Q: The target is a CHRD domain-containing protein from Armatimonadota.

Target sequence: MKSLYKHIGLLIGTAFFVGSTQAVLYTFSDPIDGLQEVPPNASPGSGTAFGTYDSSTMTLSIGTSASGLLGPVTAAHIHGPAVPGVSAGVVFPLSGATGSTSYSSADVFVLTPTHEAAFLGGLWYVNIHSSVFPGGEIRGQLHPVPVPEPGTMVALLLGAGIAARRRRK

Starting minibinder: QQPQPDDDDDASEFRAFKAFMRRRAQKIVKKLRGDKPLTKADLLALLIYREMQRTDPDSYEERQRRMRDEFRAYLAAQ

Predicted structure:
């Protein structure tokens, strides 16, 4: 019972701390694979969606890098809003070249407030489509995290110290 | 023999909490699709859910392993 409450308490405490800081910059680096697809598949294709978000300019910079797909890429998009395991419509197309079993892109998007809420809430995903899986071969849910300010780093270290002290029992 | 389910229930309770937060996030998705404003409680719920996804020790890698194992078992049963 203590282990469960400690995990939930840490999750809530971290969420409150993050929500109470006024982070301007966020970063993300998230896997793209077939198990995240709807339905999940066993594609050997894999990749990473990565980048930064600047909330003061509402500007998302996103790159993707993927390889080993079963078929040539036909399209890639950002989709949302959806939780993992649920499909959603296209938000933005990604600009990478198609026709290979690998894929790379680099894009910059300006978000609306509704976009920002969905993206920062973890409700956006990258989807790479291929000729073998026209509905999508590999998927990556995006999880942006704030770039810590100095005061944020001190608070996170204090929180970790409290959790570590409780683990000694 | 009867089980004594004291400590084994921790994993079950955490799975229930994850399911609750997922259902909460799905309601928020419906609000976003309907262009409805989010409350402070909605924003907090999204932050908790996002942090849960980022830090889940039974993460996507474990589900990937299970699916591969199930697919191999299906092939072996043919």
């Amino acid at each position: 019972m203590k282990s469960l409450y400690k995990h939930i308490g840490l999750l809530i405490g971290t969420a409150f701390f993050v929500g109470s800081t006024q982070a301007v910059l966020y970063t993300f680096s998230d896997p793209i694979d077939g198990l995240q697809e709807v339905p999940p598949n066993a594609s050997p294709g894999s990749g990473t969606a990565f980048g930064t978000y600047d909330s003061s300019t509402m500007t998302l910079s996103i790159g993707t890098s993927a390889s080993g797909l079963l078929g040539p890429v036909t399209a890639a998009h950002i989709h949302g809003p959806a939780v993992p395991g649920v499909s959603a419509g296209v938000v933005f197309p990604l600009s990478g070249a198609t026709g290979s079993t690998s894929y790379s892109s680099a894009d910059v998007f300006v978000l609306t407030p509704t976009h920002e809420a969905a993206f920062l809430g973890g409700l956006w995903y990258v989807n790479i489509h291929s000729s073998v899986f026209p509905g999508g071969e590999i998927r990556g849910q995006l999880h942006p995290v704030p770039v810590p300010e100095p005061g944020t780093m001190v608070a996170l270290l204090l929180g970790a110290g409290i959790a570590a002290r409780r683990r000694r029992k | 023999q009867q089980p004594q389910p004291d400590d084994d229930d921790d994993a079950s309770e955490f799975r229930a909490f994850k399911a609750f937060m997922r259902r909460r996030a799905q309601k928020i998705v419906k609000k976003l699709r309907g262009d409805k404003p989010l409350t402070k409680a909605d924003l907090l719920a999204l932050l908790i859910y996002r942090e849960m996804q980022r830090t889940d020790p039974d993460s996507y890698e474990e589900r990937q392993r299970r699916m591969r194992d199930e697919f191999r078992a299906y092939l072996a049963a043919q």

A: All structures and binding effects here are computed estimates that only experiments could confirm.

Q: Round one is L47->R, in the binder's second helix, where the leucine just grazes target A15 and G19. What would you expect?

A: Expect stronger binding, probably, so this becomes the template. The arginine brushes the same residues plus target V18, and binder R33 gains a hydrogen bond to the backbone of target S87. A charged side chain may suit a position so little buried, though these light contacts hardly explain the gain.

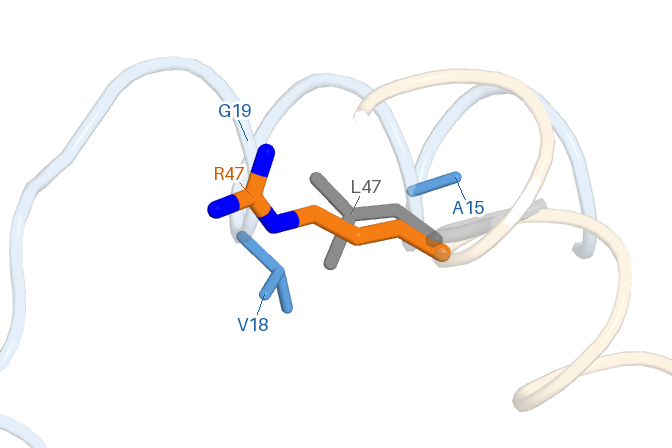
L47->R beside target A15, V18 and G19, with the old side chain gray, the new one orange and target residues blue. Each close-up shows one of several predicted models, with close polar atoms joined by dashes; the text counts only contacts that most of the models share.

Q: Binder R54, in the same helix, rests against target H143 and V145. How would you characterise the impact of R54->A on the bound state?

A: The modelled bound state is destabilised. Alanine only skims V145, and binder R50 also loses contact with H143. A methyl group is probably too short to cover this stretch of target loop.

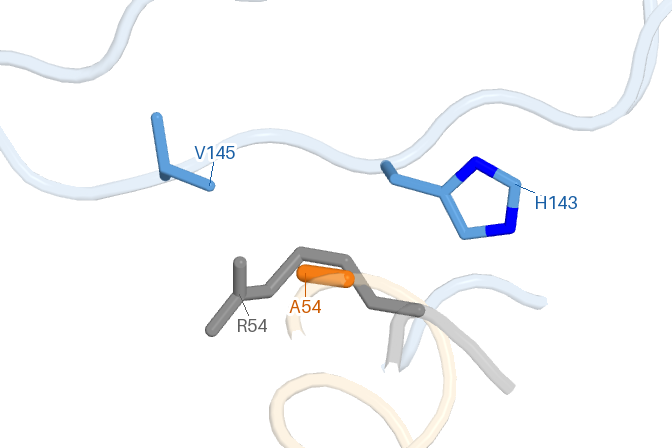
R54->A with target H143 and V145.

Q: Binder D35 sits in a loop, lightly touching target T114. Would you expect D35->E to loosen the hold?

A: No, the predicted hold is about the same, and the template keeps D35. Glutamate makes no lasting target contact. It preserves the negative charge, and the lost touch was probably worth little.

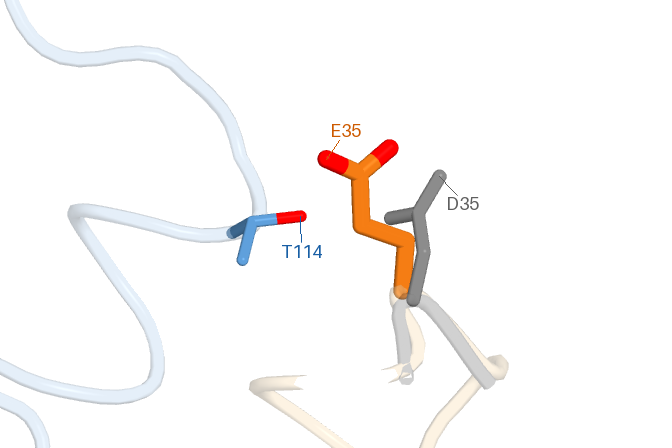
D35->E near target T114.

Q: Binder Q26, in the first helix, lies against target V83. True or false: relative to the template, Q26->N would favor binding.

A: False; it is predicted to disfavor binding. Asparagine still meets V83, but binder L44 loses contact with target F16. With the same amide on a shorter stem, it may fit the valine less comfortably.

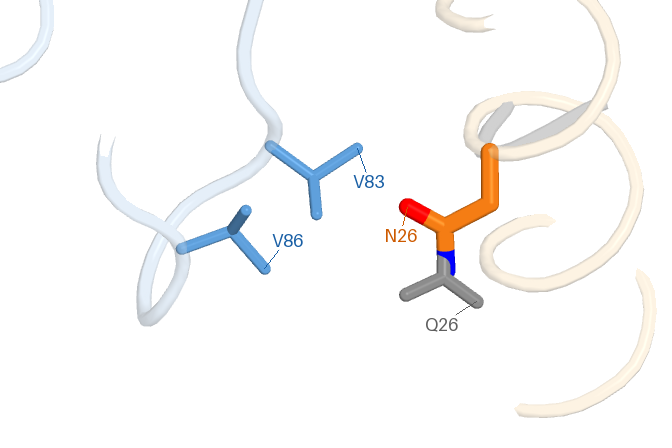
Q26->N with target V83 and V86.

Q: In the binder's third helix, M67 contacts target L35. Could M67->L cost some grip?

A: No, the computed grip stays much as before, so the mutation is not carried forward. Leucine keeps the L35 contact, as seems reasonable for a hydrophobic residue of similar size. Binder Q53 gains a hydrogen bond to target H143, without evident benefit.

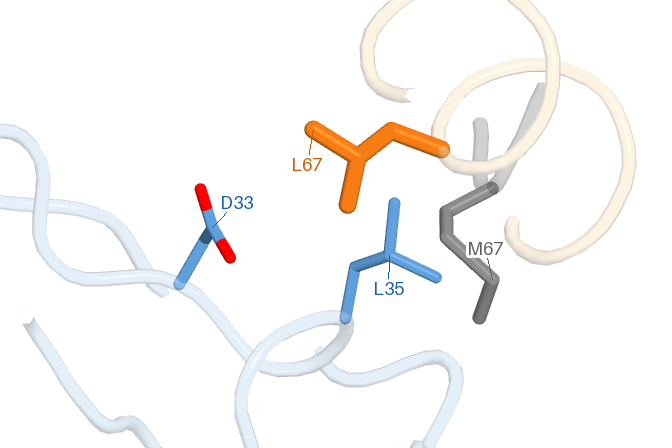
M67->L with target D33 and L35, the old binder laid onto the new pose.

Q: Binder Q53, in the second helix, nestles against target P84 and H143. What would you expect from Q53->M?

A: Expect weaker binding, likely. Methionine makes only glancing contact with both. It has similar reach but lacks the amide, which may be better suited to a spot beside a polar histidine.

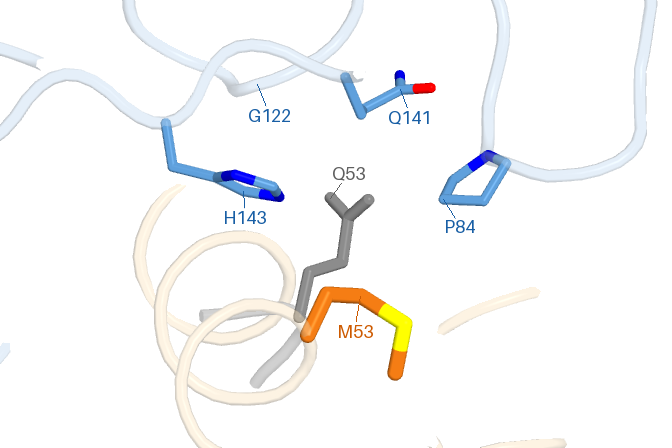
Q53->M among target P84, G122, Q141 and H143.

Q: Binder R22, in the first helix, leans on target V83 and hydrogen-bonds to the backbone of P84. How does R22->Q affect the bound state?

A: It is destabilised in the prediction. The hydrogen bond disappears, glutamine scarcely reaches either residue, and binder L44 parts from target F16. Arginine's length probably lets it lie along the valine while donating to the backbone beyond.

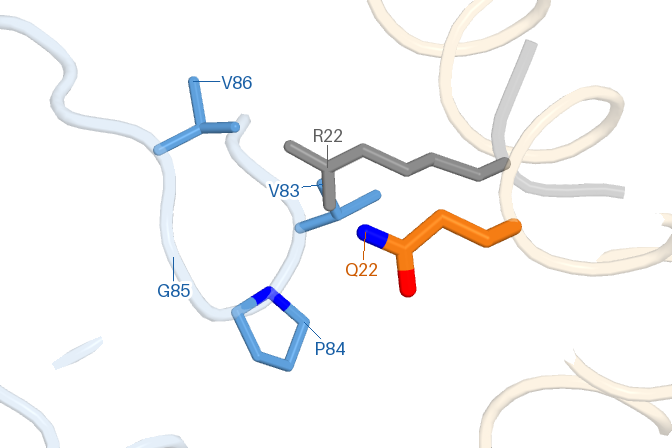
R22->Q beside target V83, P84, G85 and V86.

Q: Binder Y49, in the second helix, sits against target V83 and P84. Would Y49->F loosen the hold?

A: No, it is predicted to tighten it, and F49 joins R47 in the template. The ring keeps both contacts, and only the hydroxyl is gone. On this nonpolar patch, the hydroxyl may have been shedding water without finding a partner in return.

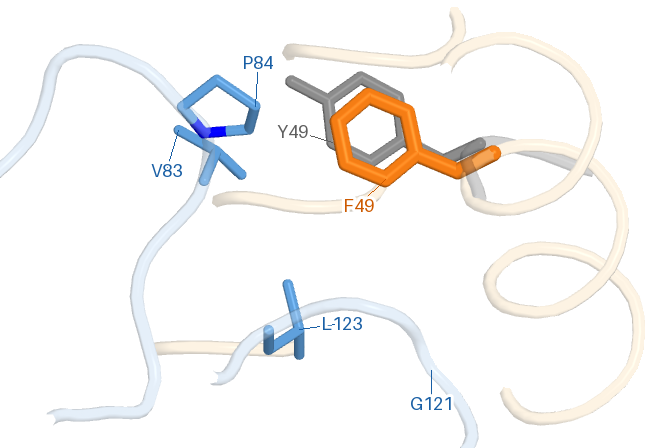
Y49->F with target V83, P84, G121 and L123.

Q: Back to binder R54, against target H143 and V145. True or false: R54->K would favor binding.

A: False; the prediction is that it disfavors binding. Lysine retains both contacts, although binder R66 loses touch with target L35. With alanine also faring worse, this suggests that positive charge and reach are not enough, and that arginine's broad, flat guanidinium group matters.

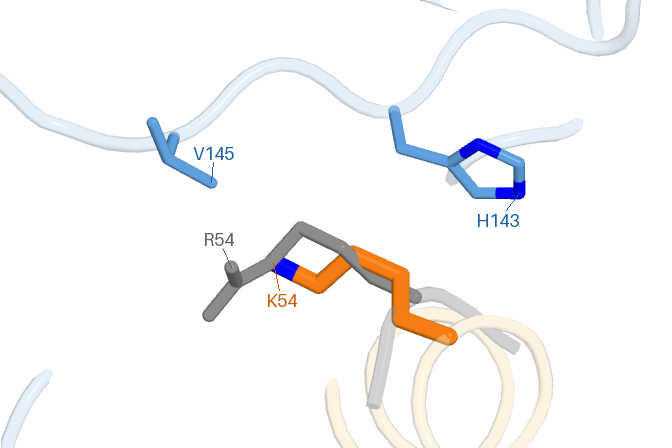
R54->K with target H143 and V145.

Q: Could Q53->V, replacing the binder glutamine that meets target P84 and H143, cost some grip?

A: Yes, the modelled grip loosens. Valine still contacts both, so lost contact is not the explanation. Like methionine, it has no amide to offer the histidine, and its branching near the backbone also tends to suit helices poorly.

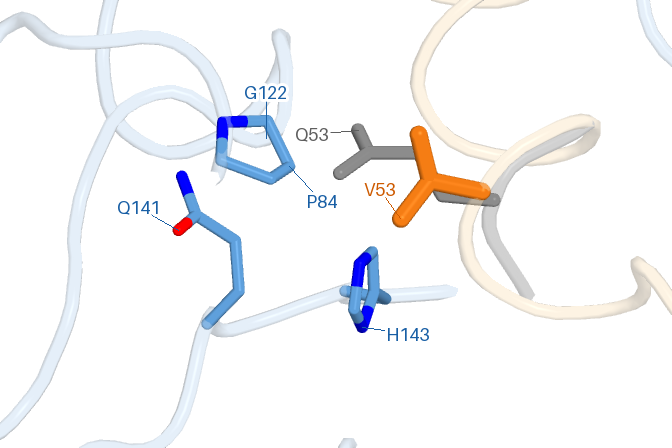
Q53->V among target P84, G122, Q141 and H143.

Q: Binder R50, in the second helix, hydrogen-bonds to the backbones of target L120 and P144 and contacts G121, G122, H143 and P144. What would you expect from R50->N?

A: Expect stronger binding, probably, and the template takes on N50. Asparagine gives up the L120 bond but keeps the P144 bond and still lies against G121, G122 and H143. The pose shifts: binder F49 gains target L123, while binder L44 and R66 lose target F16 and L35, respectively. A compact polar residue may let the helix settle better against the glycines.

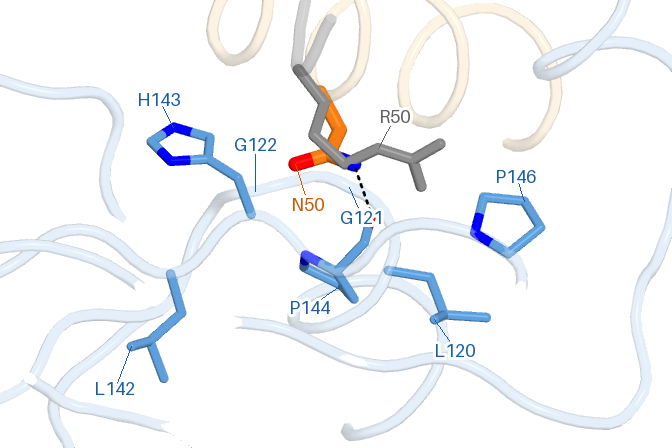
R50->N with target L120 to G122, L142 to P144, and P146.

Q: Binder L32, in the first helix, contacts target P81 and A118. How would you characterise the impact of L32->M?

A: The computed bound state is essentially unaltered, so L32 stays. Methionine also reaches target A117 and L123, but binder R33 no longer presses against P81. The gains and the loss may cancel out.

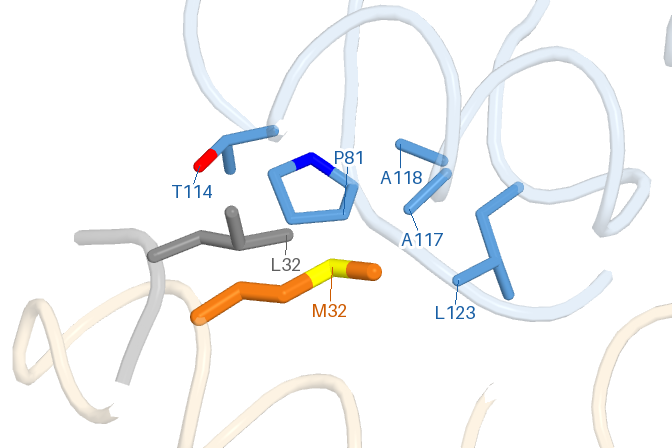
L32->M among target P81, T114, A117, A118 and L123.

Q: Binder I48, in the second helix, rests on target A15. Would you expect I48->N to loosen the hold?

A: No, the predicted hold barely changes, and the template keeps I48. Asparagine only brushes target A15 and F16, while binder R66 regains target L35. That a polar residue is tolerated suggests this hydrophobic contact contributes little.

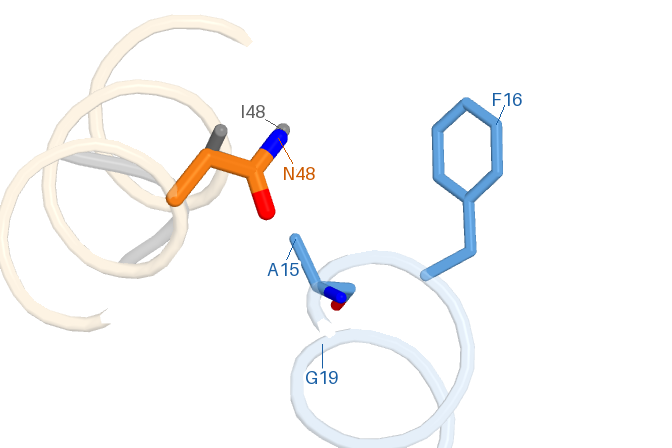
I48->N near target A15, F16 and G19.

Q: Binder L46, also in the second helix, fits against target G121 and L123. True or false: L46->F would favor binding.

A: False; it is predicted to disfavor binding severely, and the template stands. No reliable pose emerges, so the new contacts are unknown. Possibly leucine already fills the space against the glycine's backbone, leaving no room for a rigid ring.

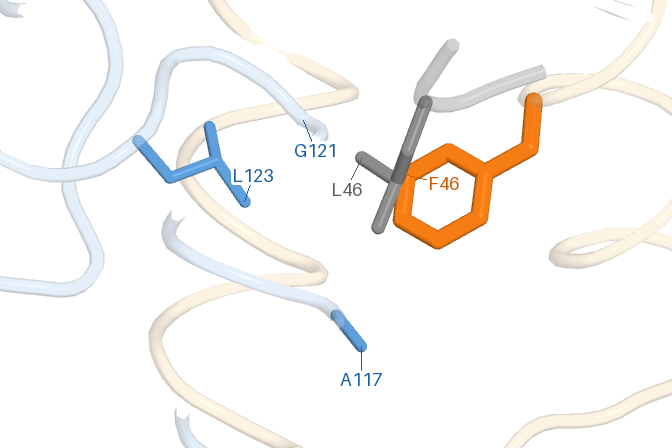
L46->F with target A117, G121 and L123, the variant laid onto the earlier design's pose.

Q: Binder P57 lies in a loop and has no steady contact with the target. Could P57->V cost some grip?

A: No, the expected grip stays about as before, and P57 is retained. Valine stays clear of the target too, so any added loop flexibility seems to matter little.

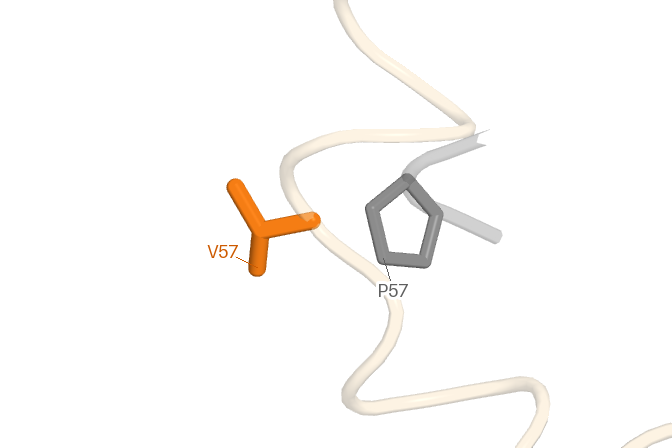
P57->V, with the old binder laid onto the new pose and no target residue close enough to draw.

Q: Which design comes out best overall?

A: The one carrying L47->R/Y49->F/R50->N. It is predicted to bind far better than the starting design, with a confidently modelled interface.

Final sequence: QQPQPDDDDDASEFRAFKAFMRRRAQKIVKKLRGDKPLTKADLLALRIFNEMQRTDPDSYEERQRRMRDEFRAYLAAQ

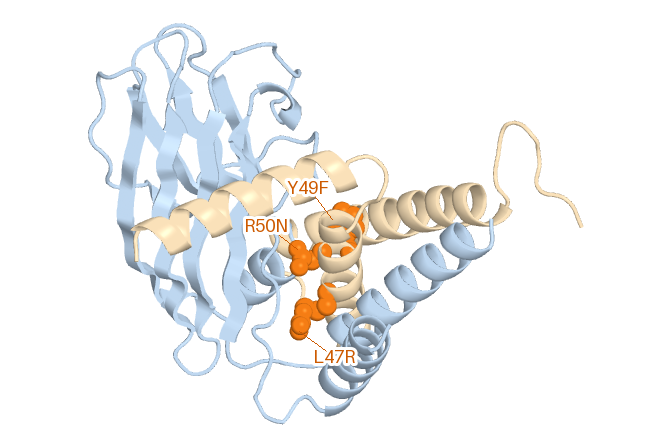
The whole final complex, with the target pale blue, the binder pale orange and the side chains that differ from the start as orange spheres.

Q: What does this target want from a binder?

A: The predictions favor close hydrophobic packing on the target's P81 to P84 and G121 to L123 loops, flanked by polar groups that reach its backbone.

On the binder's first helix, they favor long side chains at R22 and Q26 over target V83, with R22 bonding to the backbone of P84. Binder V29, L32 and R33 cover target P81, and R33 bonds to the backbones of P81 and S87. Leucine and methionine do about equally well at 32, while 29 and 33 were not varied.

On the binder's second helix, they favor leucine at 46 against target G121 and L123, and arginine at 47, which ends up against target L120. Position 49 suits a ring without a hydroxyl, over target V83, P84 and L123. Along target H143 to V145, the preferences are a compact asparagine at 50, glutamine at 53 and arginine at 54.

They argue against shortening binder R22 or Q26, putting methionine or valine at 53, putting alanine or lysine at 54, and above all placing phenylalanine at 46. The mutations tried at binder positions 35, 48, 57 and 67 make little predicted difference.